# Side-chain swaps in a minibinder against yeast ATG10

Target, the ubiquitin-like-conjugating enzyme ATG10 from Saccharomyces: MIPYQEWHSQLQSLYDSQIFHNWALCQDVHLNDEKDGLLLRLIPTRQLQKNTERIENKLLNHIELYLTYSKVYNEPLLLLRIWEEKSIDGIPMTKLMLPTDIESLLDVQGKFQLGLDTIINLEGSVWYSFHPCDTSCIVGDQAEFMSTYLRRWVSIFIFSWLGYEDS

Starting binder, 65 residues: MAEKLLEEIKSAKTFKELRKAWKNVKKFFGLSPVSGPYSIDLKNPEQKKLFYKFADAIYDFFKKQ

In silico complex, binder last:
Amino acid sequence: MIPYQEWHSQLQSLYDSQIFHNWALCQDVHLNDEKDGLLLRLIPTRQLQKNTERIENKLLNHIELYLTYSKVYNEPLLLLRIWEEKSIDGIPMTKLMLPTDIESLLDVQGKFQLGLDTIINLEGSVWYSFHPCDTSCIVGDQAEFMSTYLRRWVSIFIFSWLGYEDS
Amino acid sequence: MAEKLLEEIKSAKTFKELRKAWKNVKKFFGLSPVSGPYSIDLKNPEQKKLFYKFADAIYDFFKKQ
Repeated sequence: MIPYQEWHSQLQSLYDSQIFHNWALCQDVHLNDEKDGLLLRLIPTRQLQKNTERIENKLLNHIELYLTYSKVYNEPLLLLRIWEEKSIDGIPMTKLMLPTDIESLLDVQGKFQLGLDTIINLEGSVWYSFHPCDTSCIVGDQAEFMSTYLRRWVSIFIFSWLGYEDS
Repeated sequence: MAEKLLEEIKSAKTFKELRKAWKNVKKFFGLSPVSGPYSIDLKNPEQKKLFYKFADAIYDFFKKQ
């Protein structure tokens, strides 16, 4: 668990560090007005793009991640949605990927063991949420590790599986 | 063994090297080489602390980019 004040402080520090602005896959970084939620717009990795083309014959446009806080569980919450390119009568368009397609794609992307069990309607939008079974165990919420909690959370849940480019 | 694996992550210069090093770390923890970290069932507190060091090293790789 992480207290809200610690989340708020560490999220602000993470944003101020410019780590996402300097991330080659990250095209846009937006901190919400309350400064307790962070929206990232990413280009898909080449591996993810190849898998999508092979299985679905689709082309991914971009990925959105929303880093927010669950006051119910006192832990970070990661929301995901994926946009695909579609041509309708020769006109290029972007379309939100359906939750079932995302679930299938993640299984192909190396069978992630994610606790994906809820679609959250946030501000009239549909998001795919990640619910890991034991965030405190995975990330470490003991006092000696608390000051770097969000760094580890980002490393584990974002960088370790979305950040890689195959050459 | 673990110190060597941590050094492999810390010394990685490319995403390919980082991916290879991370795959070896997942094997060390008894995880599937193709799965994400969300299914980690760490056996004891010392292995948890060691895993946190690997996570910090991955973060530092991205910070340097």

In the starting complex, the binder's third helix lay across a largely helical target surface, including nonpolar Ile19, Trp23, Phe145, Ile156 and Phe159 and charged Arg151 and Arg152. Its second helix met target loop residues Tyr164 and Asp166. All structures and binding effects here are computed predictions, not experimental findings.

Each step made one swap in the binder and was compared with the running best, initially the starting design.

## 1. Gly36Arg

The predicted verdict on Gly36Arg was stronger binding, and the swap was kept. In the binder's loop, glycine had only grazed target Phe112, whereas arginine rested against target Gly110. The binder also shifted: its Tyr38 gained target Phe112 and Ile138, and its Phe15 replaced its Leu18 and Trp22 against target Tyr164. The benefit may have owed as much to this repositioning as to arginine's own contact.

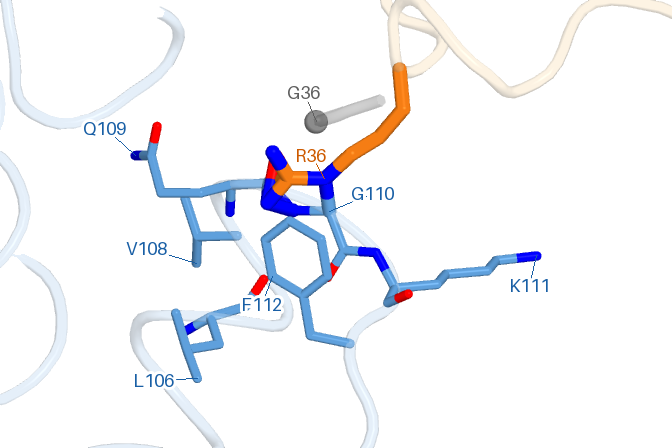
Gly36Arg, with the old residue in gray, the new in orange, and target residues including Gly110 and Phe112 in blue. In every panel, a dashed line is a polar contact in that particular model; only those that persist from model to model count as bonds in the text.

## 2. Ile58Tyr

Engineered into the running best, Ile58Tyr loosened modelled binding and was dropped. From the third helix, isoleucine had touched target Ser155 and Phe159. The tyrosine variant could not be placed reliably, so crowding by the larger ring is only a possible explanation.

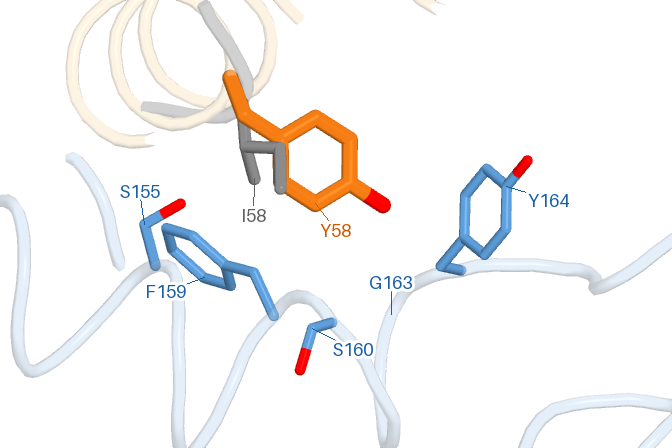
Ile58Tyr beside target Ser155, Phe159 and Tyr164.

## 3. Tyr59Ile

Tyr59Ile was predicted to make a far worse binder. Tyrosine had lain against target Leu14, Ile19 and Arg151, with a backbone hydrogen bond to target Ser155. No dependable arrangement emerged for the variant. Isoleucine is shorter and branches close to the backbone, so it probably could not span the same surface.

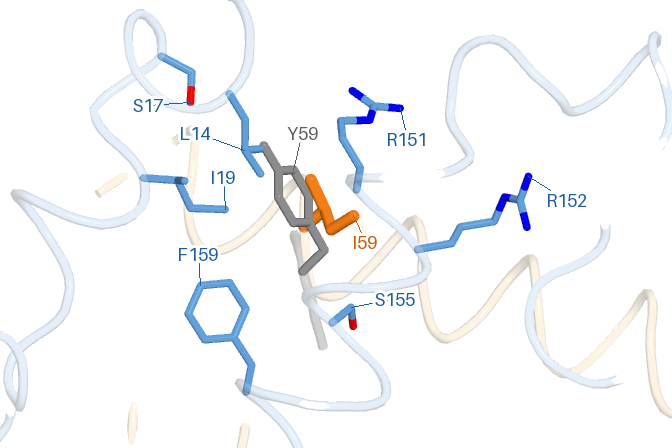
Tyr59Ile among target Leu14, Ile19, Arg151 and Ser155.

## 4. Phe62Gln

Phe62Gln was computed to be about neutral for binding, and the running best kept phenylalanine. Glutamine retained the contacts with target Ile19, Trp23, Phe159 and Gly163 but lost target Tyr164, while binder Tyr59 gained target Val154 and Phe159. An aromatic ring seemed dispensable here, perhaps because glutamine was long enough to cover much of the same patch.

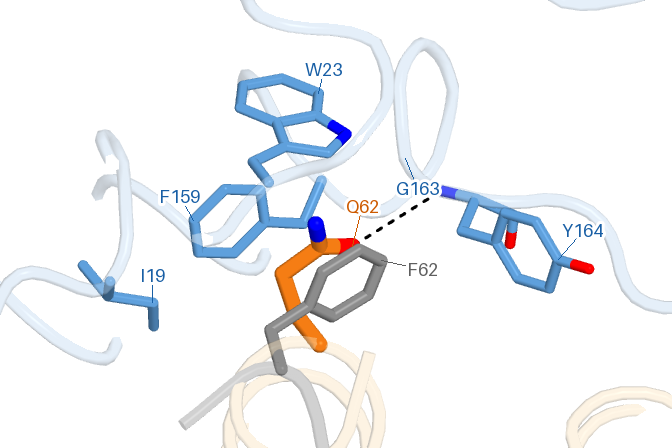
Phe62Gln with target Ile19, Trp23, Phe159, Gly163 and Tyr164.

## 5. Tyr52Gln

Introducing Tyr52Gln weakened predicted binding. Tyrosine had hydrogen-bonded to the backbone of target Cys137 and Gly140 while nestling against target Val139, Gly140, Phe145 and Arg152. Glutamine merely brushed target Phe145. Although it can form hydrogen bonds, it apparently lacked the reach and broad face that let tyrosine do both jobs.

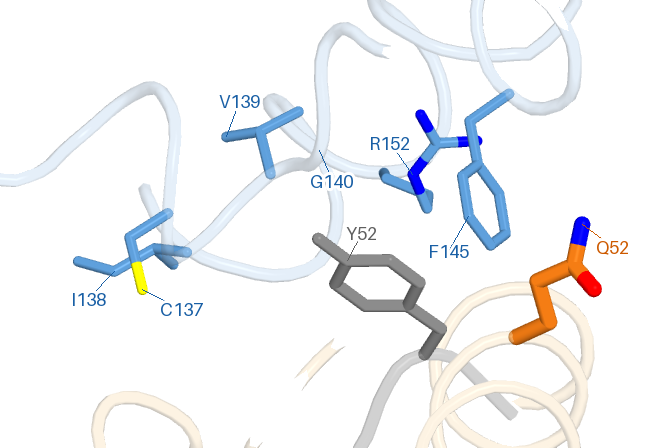
Tyr52Gln near target Cys137, Gly140, Phe145 and Arg152.

## 6. Ile58Gly

Ile58Gly gave what was expected to be a poorer binder. Isoleucine's packing against target Ser155 and Phe159 gave way to faint contact with target Ser155 and Tyr164. Glycine offers no side chain and tends to destabilize helices. Together with step 2, this suggested that a medium-sized nonpolar residue suited the position.

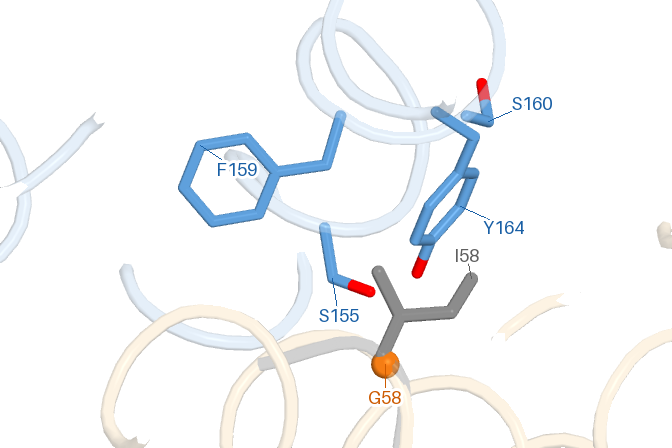
Ile58Gly alongside target Ser155, Phe159 and Tyr164.

## 7. Phe62Gly

Phe62Gly was strongly destabilizing for modelled binding. Phenylalanine had covered target Ile19, Trp23, Phe159, Gly163 and Tyr164, and the glycine variant had no trustworthy placement. Since glutamine had been tolerated, the likely problem was lost bulk or a less stable helix, more than lost aromaticity.

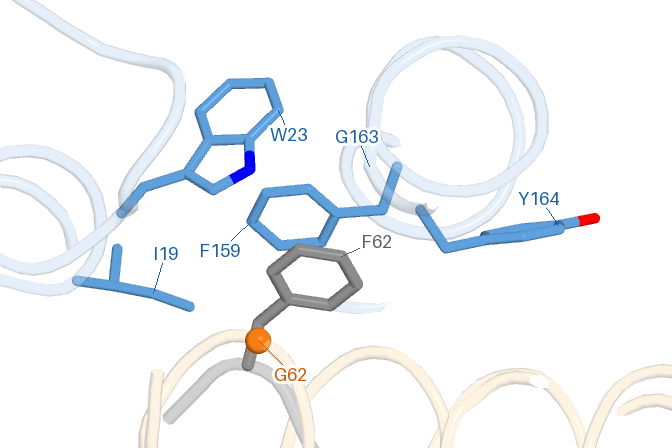
Phe62Gly facing target Ile19, Trp23 and Phe159.

## 8. Phe51Ile

Built into the running best, Phe51Ile lowered predicted affinity. The third-helix ring had rested on target Ile138 and Ile156, but the variant's position was too uncertain to read contacts from. Both side chains are hydrophobic, so size or shape probably mattered too.

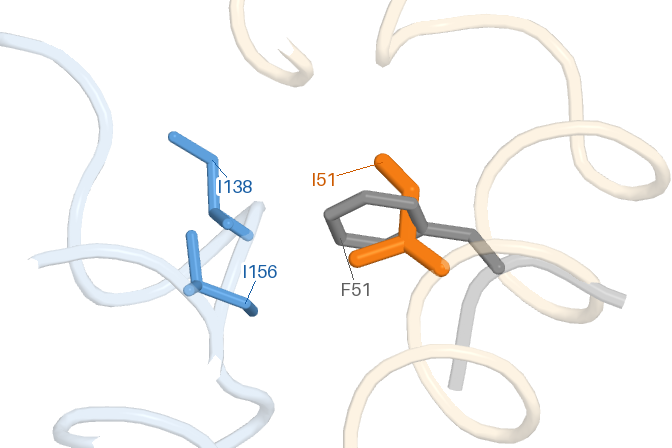
Phe51Ile with target Ile138 and Ile156.

## 9. Arg36Leu

Arg36Leu was predicted to yield a better binder and became the running best. Arginine had met target Gly110, whereas leucine settled against target Phe112, Phe157 and Trp161, an aromatic cluster that plausibly preferred a nonpolar partner. The binder shifted again, bringing its Pro37 onto target Ile156 and its Trp22 onto target Ser160, while its Tyr38 and Leu42 left target Ile138.

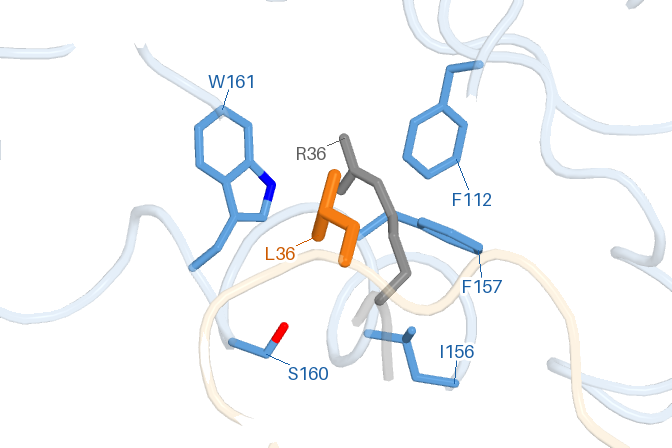
Arg36Leu near target Phe112, Phe157 and Trp161, with the old binder overlaid on the new pose.

## 10. Asp56Ser

The computed verdict on Asp56Ser was much weaker binding. Aspartate, on the third helix, had lain against target Arg152 and formed a salt bridge with it. The serine variant gave no reliable complex. Serine is shorter and uncharged, making the missing charge pair the likeliest cause.

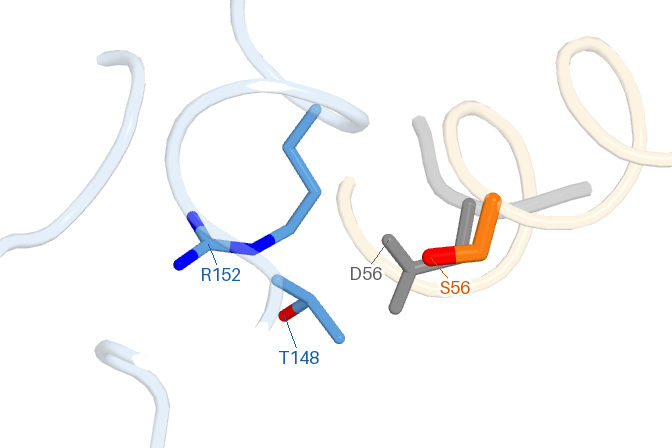
Asp56Ser beside target Thr148 and Arg152.

## 11. Phe51Thr

Placed in the running best, Phe51Thr greatly loosened predicted binding. Where phenylalanine had bridged target Ile138 and Ile156, threonine only skimmed the former. Binder Tyr38 also lost its backbone hydrogen bond with target Cys133. With step 8, this pointed to a need for a large hydrophobic side chain.

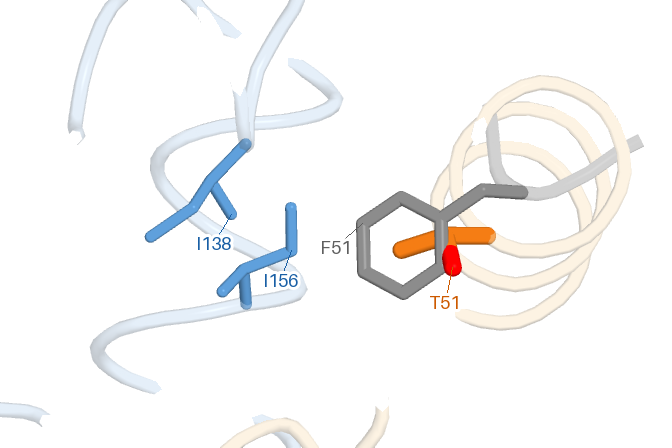
Phe51Thr next to target Ile138 and Ile156.

## 12. Trp22Val

Trp22Val made a better binder in the predictions and was carried forward. On the second helix, tryptophan had touched target Ser160, while valine met target Tyr164. Binder Lys26 now reached target Ser160 and hydrogen-bonded to its backbone, and binder Tyr38 gained target Phe130. Removing the bulky ring may have made room for the lysine, one helical turn away.

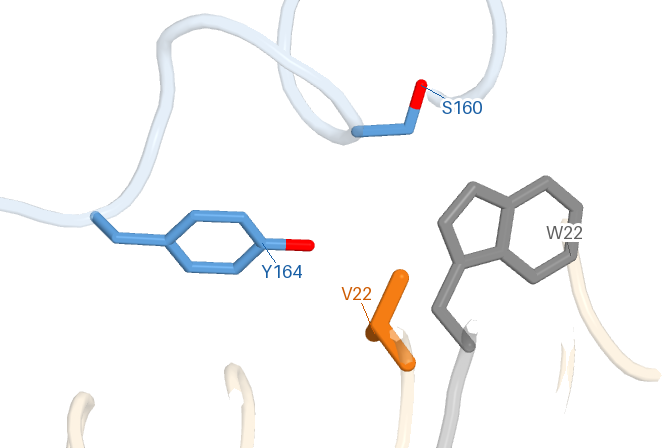
Trp22Val with target Ser160 and Tyr164.

## 13. Tyr38Trp

Tyr38Trp was predicted to destabilize binding. The loop tyrosine had fitted against target Phe112, Phe130, Pro132 and Cys133, sharing a backbone-to-backbone hydrogen bond with the last. Tryptophan made only glancing contact with target Ile138. Its larger ring system probably did not fit, displacing the backbone as well.

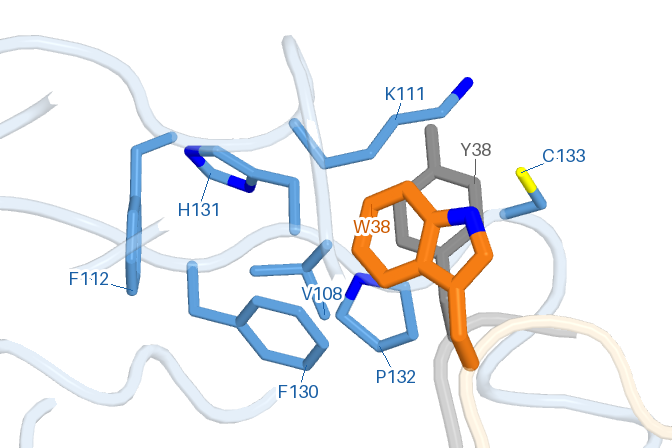
Tyr38Trp among target Phe112, Phe130, Pro132 and Cys133.

## 14. Leu31Phe

Added to the running best, Leu31Phe sharply weakened computed binding. The loop leucine had made no consistent target contact, and phenylalanine scarcely reached target Ile156. The binder moved, separating its Lys26 from target Ser160 and its Leu36 from target Phe130 and Trp161. Leucine at position 31 may therefore have helped indirectly, by shaping the loop.

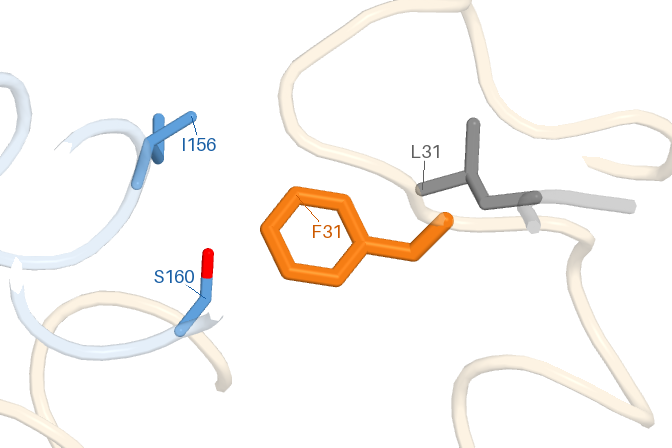
Leu31Phe near target Ile156 and Ser160, with the old binder overlaid on the new pose.

## 15. Phe15Tyr

Phe15Tyr was modelled as a worse binder. Tyrosine kept phenylalanine's contact with target Glu165 and added target Ala24. Elsewhere, however, binder Tyr38 lost its hydrogen bond with target Cys133, binder Leu42 left target Cys137, and binder Asp56 lost its salt bridge to target Arg152. The local contacts did not explain how one hydroxyl led to those losses.

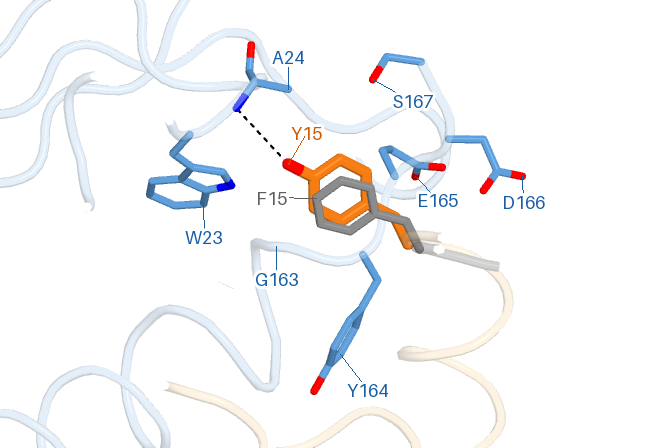
Phe15Tyr alongside target Ala24, Tyr164 and Glu165.

## 16. Leu36Pro

Leu36Pro was stabilizing for predicted binding and was kept. Proline touched target Phe130, Phe157 and Trp161, just as leucine did by this stage. Binder Tyr59 gained a backbone hydrogen bond to target Ser155, while binder Tyr38 lost target Phe130. These small changes did not clearly explain the gain. Proline's ring may have held the loop in a suitable shape while preserving nonpolar contact.

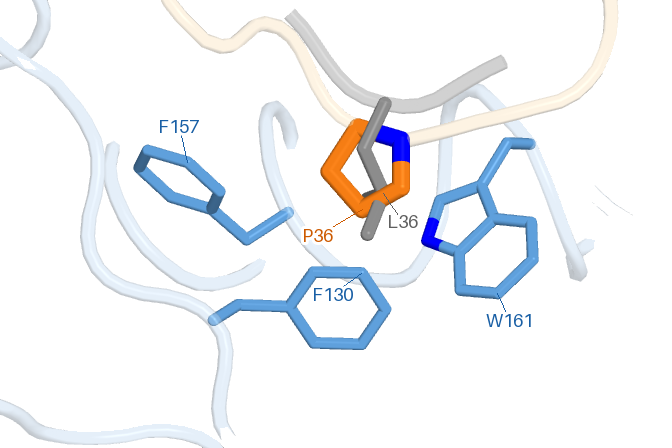
Leu36Pro against target Phe130, Phe157 and Trp161.

## The overall best design

The best design carried Trp22Val and Gly36Pro, the latter reached through arginine and then leucine. It was predicted to bind far better than the start, with a confidently modelled interface.

Final binder: MAEKLLEEIKSAKTFKELRKAVKNVKKFFGLSPVSPPYSIDLKNPEQKKLFYKFADAIYDFFKKQ

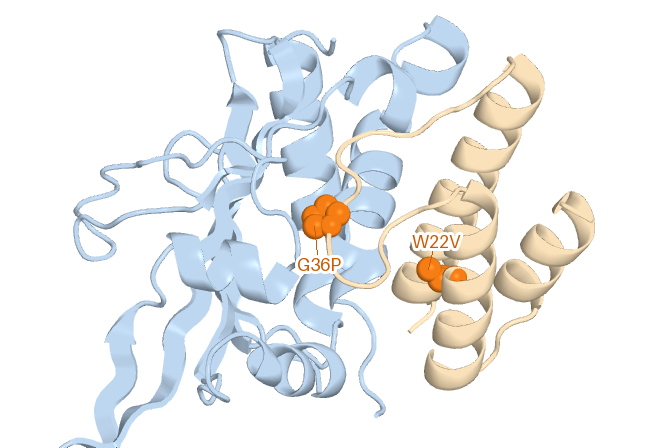
The whole final complex, with the target in pale blue, the binder in pale orange, and the side chains that differ from the start as orange spheres.

## What ATG10 wants from a binder

On the binder's third helix, the predictions favored a large hydrophobic ring at 51 against target Ile138 and Ile156, tyrosine at 52 to reach the target backbone, aspartate at 56 opposite target Arg152, and tyrosine at 59 over target Leu14 and Ile19. Position 58 suited medium-sized isoleucine, while 62 accepted either phenylalanine or glutamine.

In the binder's loop, they favored a nonpolar residue at 36 against the target's aromatic cluster, with proline the best of those tried, along with tyrosine at 38 and leucine at 31. On its second helix, they preferred valine to tryptophan at 22 and phenylalanine to tyrosine at 15.

They argued against glycine at binder positions 58 and 62, smaller replacements for the rings at 51, 52 and 59, removal of the charge at 56, and bulkier aromatics at 31, 38 and 58.